Student: The target is a cyclase from Phenylobacterium: MEHRIGVQAPIETVWDILYDLERWHEWNPLYPQAEGKLRIGGQLALTLALEGEKPQVIRPTVLEWVPNDQIHWRLKMMGGLISTTRFLELEKLEVASTIFSNGELIGGLLGPTAARRMGRKIYRGFEAMSQALKARAEAQWRAEGGTPTSAA

The starting minibinder is: SRRRRRMYRRIAEKARRVRERKGPRAAIVAAFIADDEDEDADEDLFSFIFSLMLQIAGNEELEEEAYERLIRRLEEKAAQ

Modelled complex:
């Protein structure tokens, strides 16, 4: 499942906000608290806040990250009966136009059931995060004197 | 509804049996499957079971507490 959104800001502006986990509590409605470093094989501590649910801490393992490109992590549940791969990915369209892809692959024996039953709430969380990232990145770019590059 | 209260009792009974034989993690998995298989599946209950699974992912010391929360929630729903 995946949310995609266009951000009227340079890819580096979007990346700097996304990479800075320590400041996620300032803007990120899906992860109101985040701790840890993006170290391959290392564990993060993220507070997950799904709509209608009590926030709770998850501890995914970092799989991969590439500056100005992507962050991936893995969360295994119930010994791998549900296994998720989270992906946060950026694509440059133009100098000040970036695509943010915000999604998750849900697998394991019970993965299809989890995706079917929880998918709407999870997707709404991705959408909220995407919109918040867009808003912060565009505000920051404009405060620095930037202008949208979209042409008529 | 009366069917949902019966479902909650049935799931609680299964979870208790599985807990006794295979432990608290297995009991939570059994409840996950049982709710999904029931014609009167409860989205609120499923979300709660999923949140318990998230709680204990990477933190196995919380499995017994999560199991006890599962049983308490099922009993509350059965009593309305």
């Amino acid at each position: 499942m995946e949310h995609r959104i266009g951000v009227q800001a340079p890819i580096e502006t979007v990346w700097d906000i996304l990479y800075d986990l320590e400041r996620w509590h300032e803007w990120n409605p899906l992860y109101p608290q985040a701790e840890g470093k993006l170290r391959i094989g290392g564990q993060l501590a993220l507070t997950l806040a799904l709509e209608g649910e009590k926030p709770q801490v998850i501890r995914p393992t970092v799989l991969e990250w590439v500056p100005n490109d992507q962050i991936h992590w893995r969360l295994k549940m119930m010994g791998g009966l549900i296994s998720t791969t989270r992906f946060l990915e950026l694509e440059k369209l133009e100098v000040a136009s970036t695509i943010f892809s915000n999604g998750e692959l849900i697998g394991g024996l019970l993965g299809p059931t989890a995706a079917r039953r929880m998918g709407r709430k999870i997707y709404r969380g991705f959408e909220a995060m995407s919109q918040a990232l867009k808003a912060r990145a565009e505000a920051q770019w404009r405060a620095e004197g930037g202008t949208p590059t979209s042409a008529a | 509804s009366r069917r949902r209260r019966r479902m909650y009792r049935r799931i609680a009974e299964k979870a208790r049996r599985v807990r006794e034989r295979k432990g608290p993690r297995a009991a939570i998995v059994a409840a996950f499957i049982a709710d999904d298989e029931d014609e009167d599946a409860d989205e609120d209950l499923f979300s709660f079971i999923f949140s318990l699974m998230l709680q204990i992912a990477g933190n196995e010391e919380l499995e017994e507490e999560a199991y006890e929360r599962l049983i308490r929630r099922l009993e509350e729903k059965a009593a309305q």

Tutor: Every structure and outcome here is computed, not measured in an assay.

Student: Before I order D36Y, S47K and N59Y together, do they hurt binding?

Tutor: Yes, predicted binding suffers greatly, and no reliable bound arrangement emerges. Binder Asp36 originally forms salt bridges with target Arg116 and Arg117, while binder Ser47 hydrogen-bonds to target Glu53 and Lys121. Losing those pairings may explain it, though no substitution is isolated.

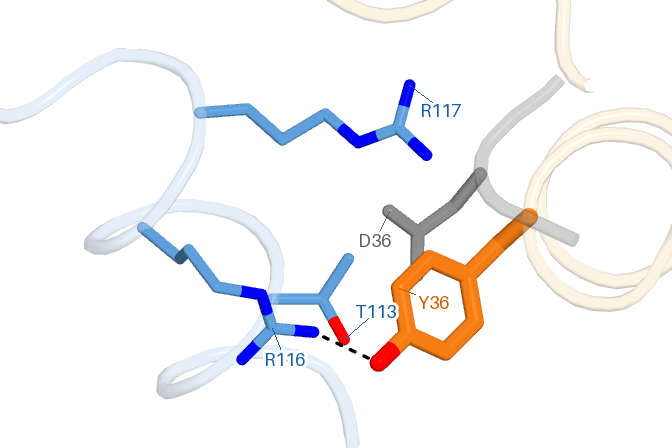
D36Y, with the old side chain gray, the new one orange, and target Thr113, Arg116 and Arg117 blue. These views use one predicted model apiece and draw its polar contacts as dashes; a bond that most other predictions lack is treated as absent in the text.

Student: My colleague thinks V29M, I33Y and E43Q give poorer binding than the reference, our best design so far. Is that true?

Tutor: Yes, predicted binding is far poorer, with the binder's placement uncertain. Its Val29 rests against target Met78 and Leu81, and its Ile33 against target Leu110. Larger side chains may crowd this hydrophobic patch.

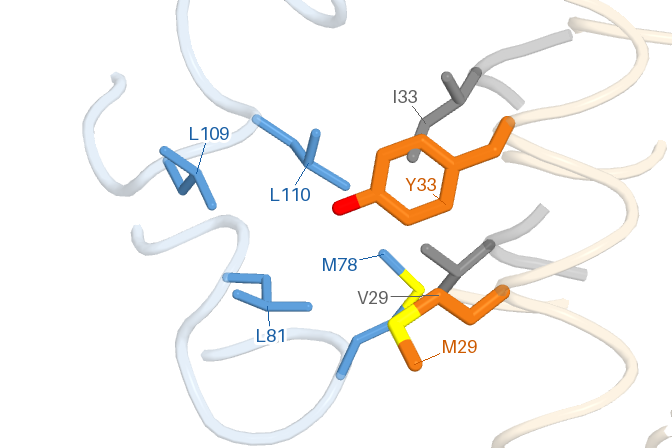
V29M and I33Y beside target Met78, Leu81 and Leu110.

Student: Do I33G, A41Y and L54Y disrupt association?

Tutor: Yes, modelled association is severely disrupted, leaving no dependable complex. Glycine removes the side chain touching target Leu110 and can destabilize a helix. Tyrosine may also fit poorly where binder Leu54 meets target Ile58 and Met77.

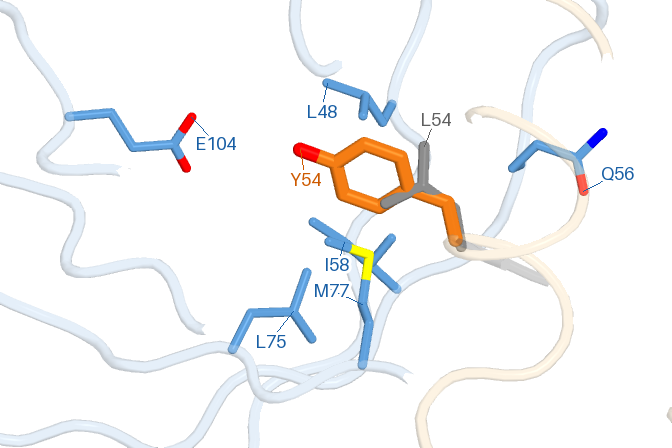
L54Y with nearby target residues, including Ile58 and Met77.

Student: How would F46E with Q55L change engagement?

Tutor: Predicted engagement weakens sharply, without a trustworthy bound structure. Binder Phe46 lies against target Thr113, Arg117 and Met118. Glutamate probably cannot replace that aromatic packing, even with an arginine nearby.

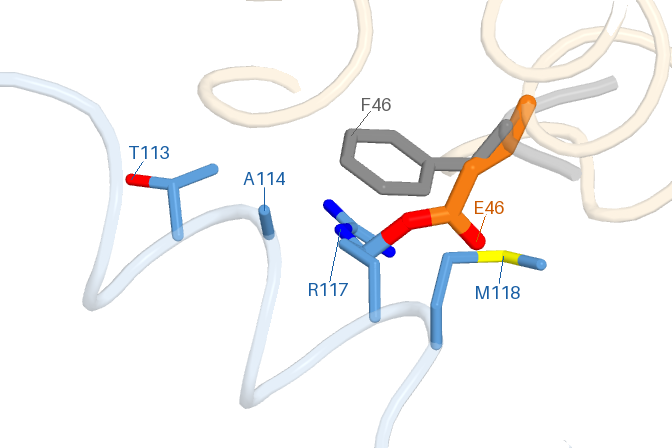
F46E beside target Thr113, Arg117 and Met118.

Student: Imagine a design differing from the reference only by D35E. How would its affinity compare?

Tutor: Predicted affinity is higher, so this becomes the reference. Both acids form a salt bridge from the binder's second helix to target Arg117. Glutamate's extra methylene may let it reach more comfortably.

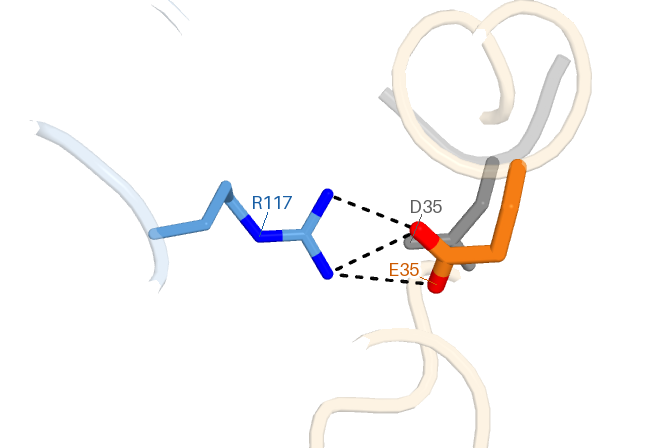
D35E beside target Arg117.

Student: Before S51D with L54F goes on my order sheet, does the pair hurt binding?

Tutor: Yes, predicted binding suffers badly, and the new contacts cannot be trusted. Binder Ser51 has a backbone hydrogen bond with target Gln56, and binder Leu54 touches target Ile58 and Met77. Added charge or a rigid ring could disturb that fit.

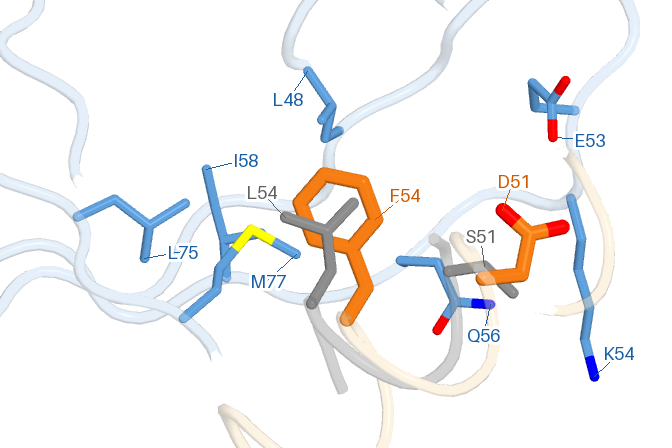
S51D and L54F near target Gln56, Ile58 and Met77.

Student: Does the F32R design bind more poorly, as my colleague suspects?

Tutor: Yes, far more poorly in the prediction, which finds no convincing placement. Binder Phe32 nestles among target Ile82, Leu110, Thr113 and Ala114. This lone substitution suggests that the largely nonpolar site accommodates a charge badly.

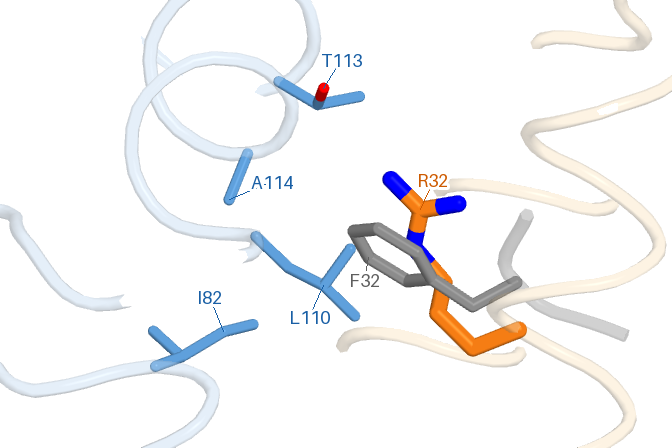
F32R among target Ile82, Leu110, Thr113 and Ala114.

Student: Does E43D with N59R disrupt association?

Tutor: No, predicted association is promoted, and both enter the reference. Binder Asp43 keeps the salt bridge to target Arg117 that Glu43 makes in the D35E design. In a binder loop, Asn59 has no consistent partner, whereas the new arginine lies against the target's own Arg59. Arginines can stack despite their like charges, but either substitution could supply the gain.

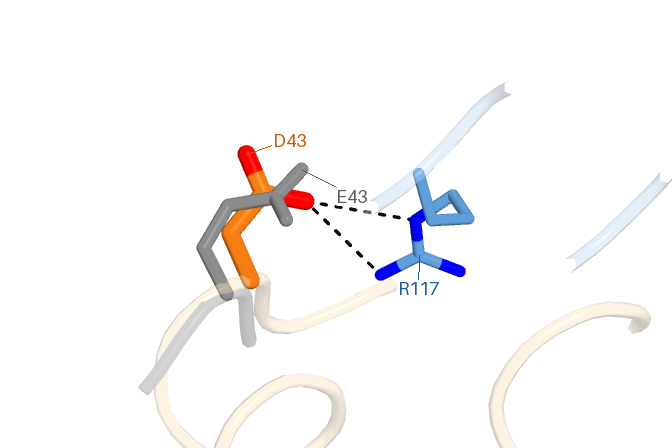
E43D beside target Arg117.

Student: What would M53F with E68R do to engagement?

Tutor: Predicted engagement is essentially unchanged, so neither is kept. Binder Met53 touches target Met78, while phenylalanine also reaches target Met77, Ile82 and Leu110. However, binder Phe32 loses target Ala114, and binder position 68 has no steady partner either way. Broader contact need not mean improvement.

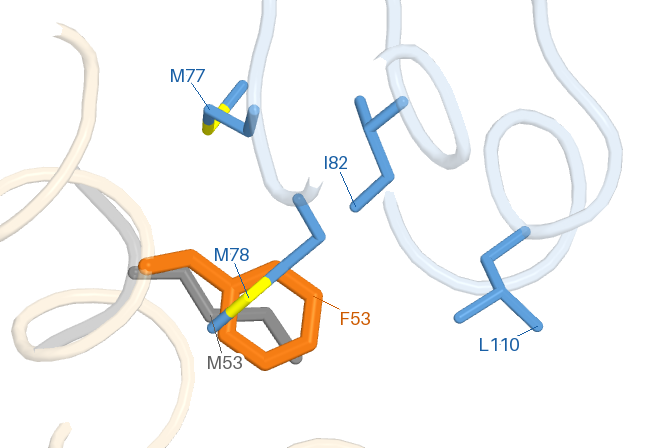
M53F among target Met77, Met78, Ile82 and Leu110.

Student: Suppose only F32V and D36A separate a design from the reference. How does affinity compare?

Tutor: Computed affinity is much lower. Of the ring's target partners, valine retains only Leu110, and alanine gives up the salt bridges to target Arg116 and Arg117. Both losses plausibly contribute.

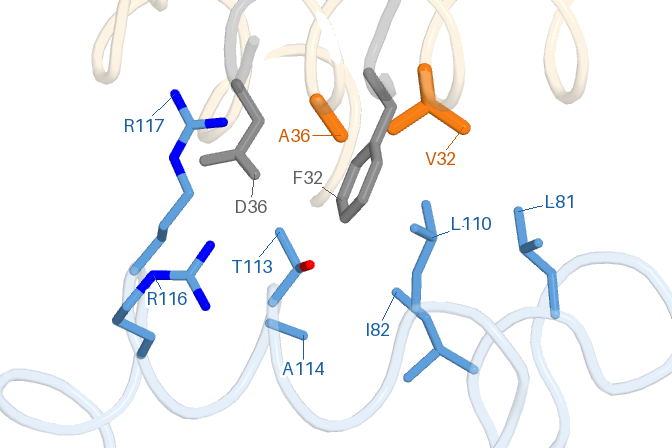
F32V and D36A near target Ile82, Leu110, Arg116 and Arg117.

Student: Before I order E39P, M53F and I56T together, do they hurt binding?

Tutor: No, they help predicted binding, and all three join the reference. Binder Phe53 again spans target Met77, Met78, Ile82 and Leu110. Binder Thr56 only grazes target Met78, where isoleucine packs, and binder Pro39 makes no lasting contact. Since M53F with E68R is neutral, the companions may matter, perhaps through proline stiffening its loop. The contacts alone don't settle it.

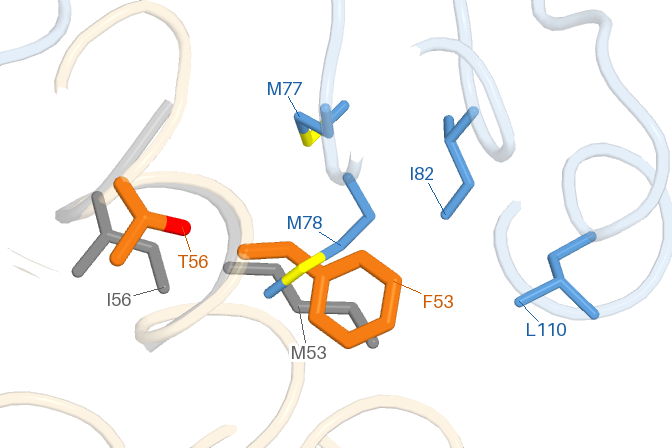
M53F and I56T with target Met77, Met78, Ile82 and Leu110.

Student: My colleague expects poorer binding from F32Y, A41Y and F53I. Do you agree?

Tutor: Yes, predicted binding is poorer. Binder Tyr32 adds hydrogen bonds to the backbone of target Leu110 and Ala114, and binder Tyr41 leans on target Arg117. But binder Ile53 falls short of target Ile82 and Leu110, and lost hydrophobic packing may outweigh those additions.

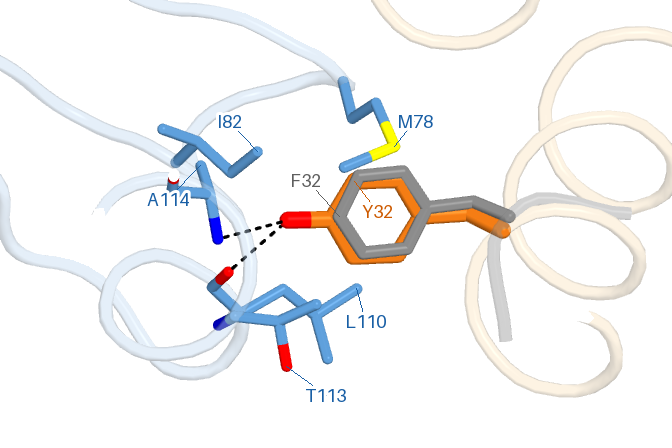
F32Y near target Ile82, Leu110, Thr113 and Ala114.

Student: Does V29M with A57P disrupt association?

Tutor: Yes, modelled association weakens. Binder Met29 trades target Met78 for Leu110. Binder Pro57 gains a backbone hydrogen bond with target Gly79 but loses alanine's packing against target Leu75 and Met77. Binder Phe46 and Phe50 also shed contacts, suggesting that the third helix shifts.

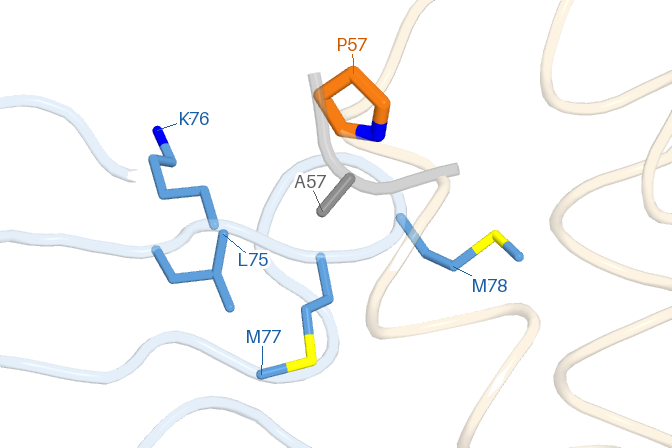
A57P beside target Leu75, Lys76, Met77 and Met78.

Student: How would R2S, K14L and R59Q change engagement?

Tutor: They greatly weaken predicted engagement. Glutamine loses the contact with target Arg59, and binder Glu35 swaps its salt bridge to target Arg117 for a backbone hydrogen bond. Arginine packing may therefore be useful despite the repulsion, although binder positions 2 and 14, lacking steady target contacts, could act indirectly.

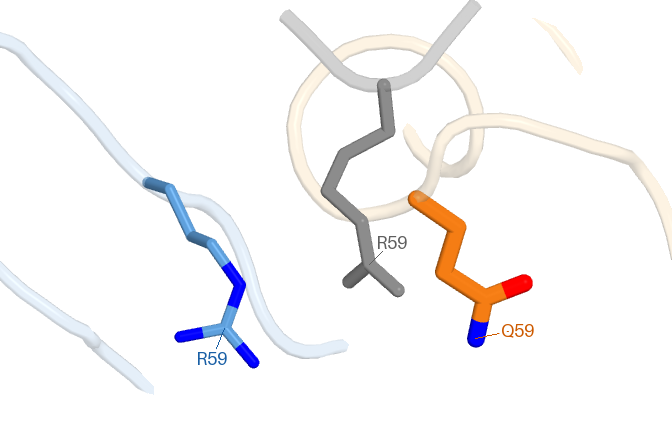
Binder R59Q beside target Arg59.

Student: Picture the reference with D43T, F46Y and L54Y. How would affinity compare?

Tutor: Expected affinity is far lower. Binder Thr43 loses the salt bridge to target Arg117, and binder Tyr46 loses target Thr113. Binder Tyr54 reaches target Leu48 and Leu75 but leaves target Gln56. Every design with a ring at 54 fares much worse, though always alongside other substitutions.

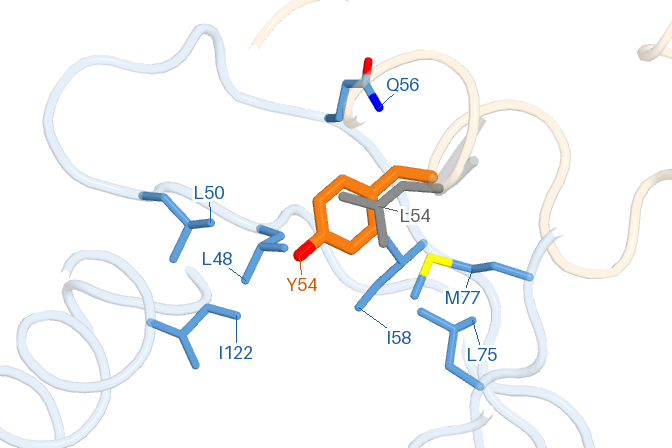
L54Y among target Leu48, Ile58, Leu75 and Met77.

Student: If I order F50M with F53I, will binding suffer?

Tutor: Yes, predicted binding drops. Binder Met50 keeps target Ala114 and Met118 but exchanges target Met77 for Ile82. Binder Ile53 again misses target Ile82 and Leu110. Both designs containing F53I decline, hinting that the ring's reach matters.

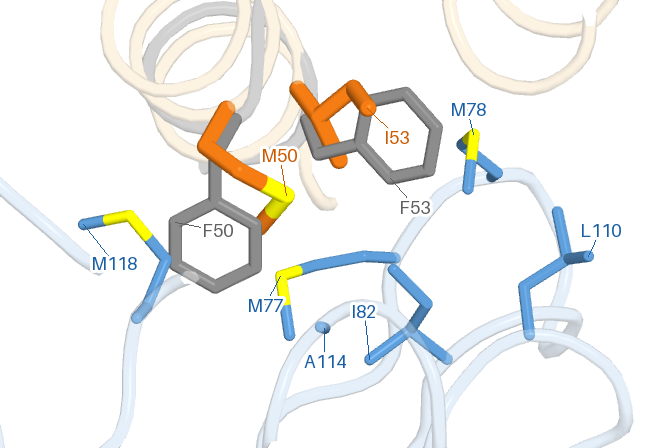
F50M and F53I near target Met77, Ile82, Leu110 and Met118.

Student: Is my colleague correct that R25M with A41Q binds more poorly?

Tutor: Yes, predicted binding is much poorer. Binder Met25 still touches target Met78, and binder Gln41 settles against target Arg117. Elsewhere, binder Ile28 loses target Met78 and binder Phe53 loses target Leu110. These modest changes don't readily explain so large a drop.

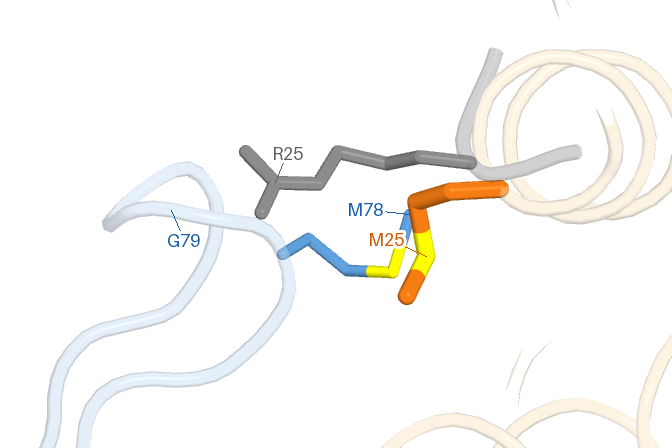
R25M beside target Met78 and Gly79.

Student: Does I28L disrupt association?

Tutor: No, predicted association is about the same, and the reference keeps Ile28. Both isomers touch target Met78. Binder Phe32 gains target Ala114 while binder Phe53 loses target Leu110, possibly an even trade.

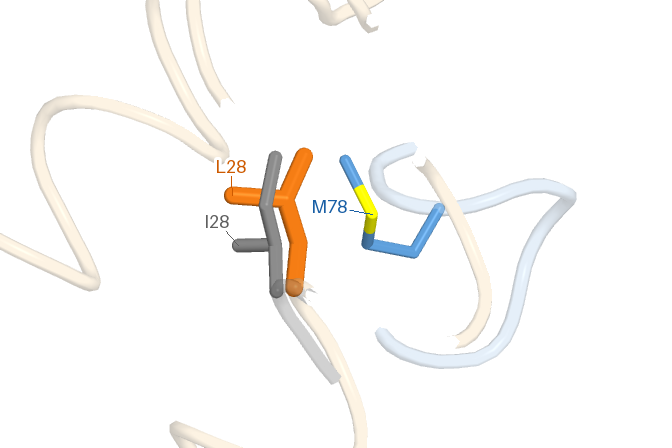
I28L beside target Met78.

Student: Which design is best overall?

Tutor: The one carrying D35E, E39P, E43D, M53F, I56T and N59R, with a confidently modelled interface and far better predicted binding than the start: SRRRRRMYRRIAEKARRVRERKGPRAAIVAAFIAEDEDPDADDDLFSFIFSLFLQTAGREELEEEAYERLIRRLEEKAAQ

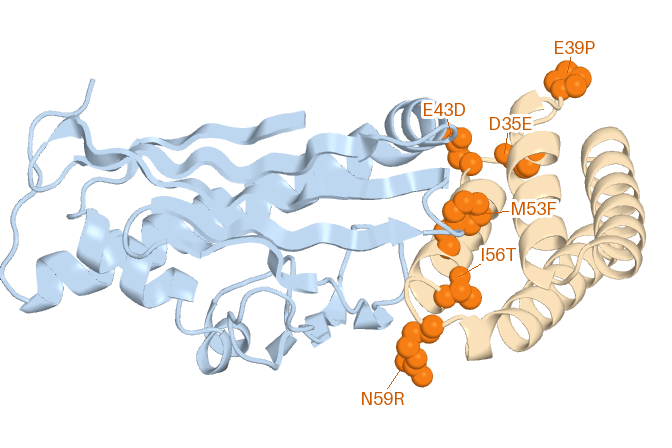
The final complex, with the target pale blue, the binder pale orange and side chains differing from the start as orange spheres.

Student: What does this target want from a binder?

Tutor: The predictions favor a hydrophobic center with acids alongside. Binder phenylalanines at 32, 46, 50 and 53 cover the surface around target Met77, Met78, Ile82, Leu110 and Met118. Around them sit aliphatic binder residues at 28, 29, 33 and 54, and a small alanine at 57.

Binder Glu35, Asp36 and Asp43 surround target Arg117, with Asp36 also reaching target Arg116. The binder's Ser47 and Ser51 supply hydrogen bonds, and its arginines at 25 and 59 appear worth keeping.

The predictions disfavor charged or smaller replacements for the phenylalanines, removal of those acids, and extra bulk at 29 or 54. Most of these warnings come from combined substitutions, so the firmest is to keep arginine out of position 32.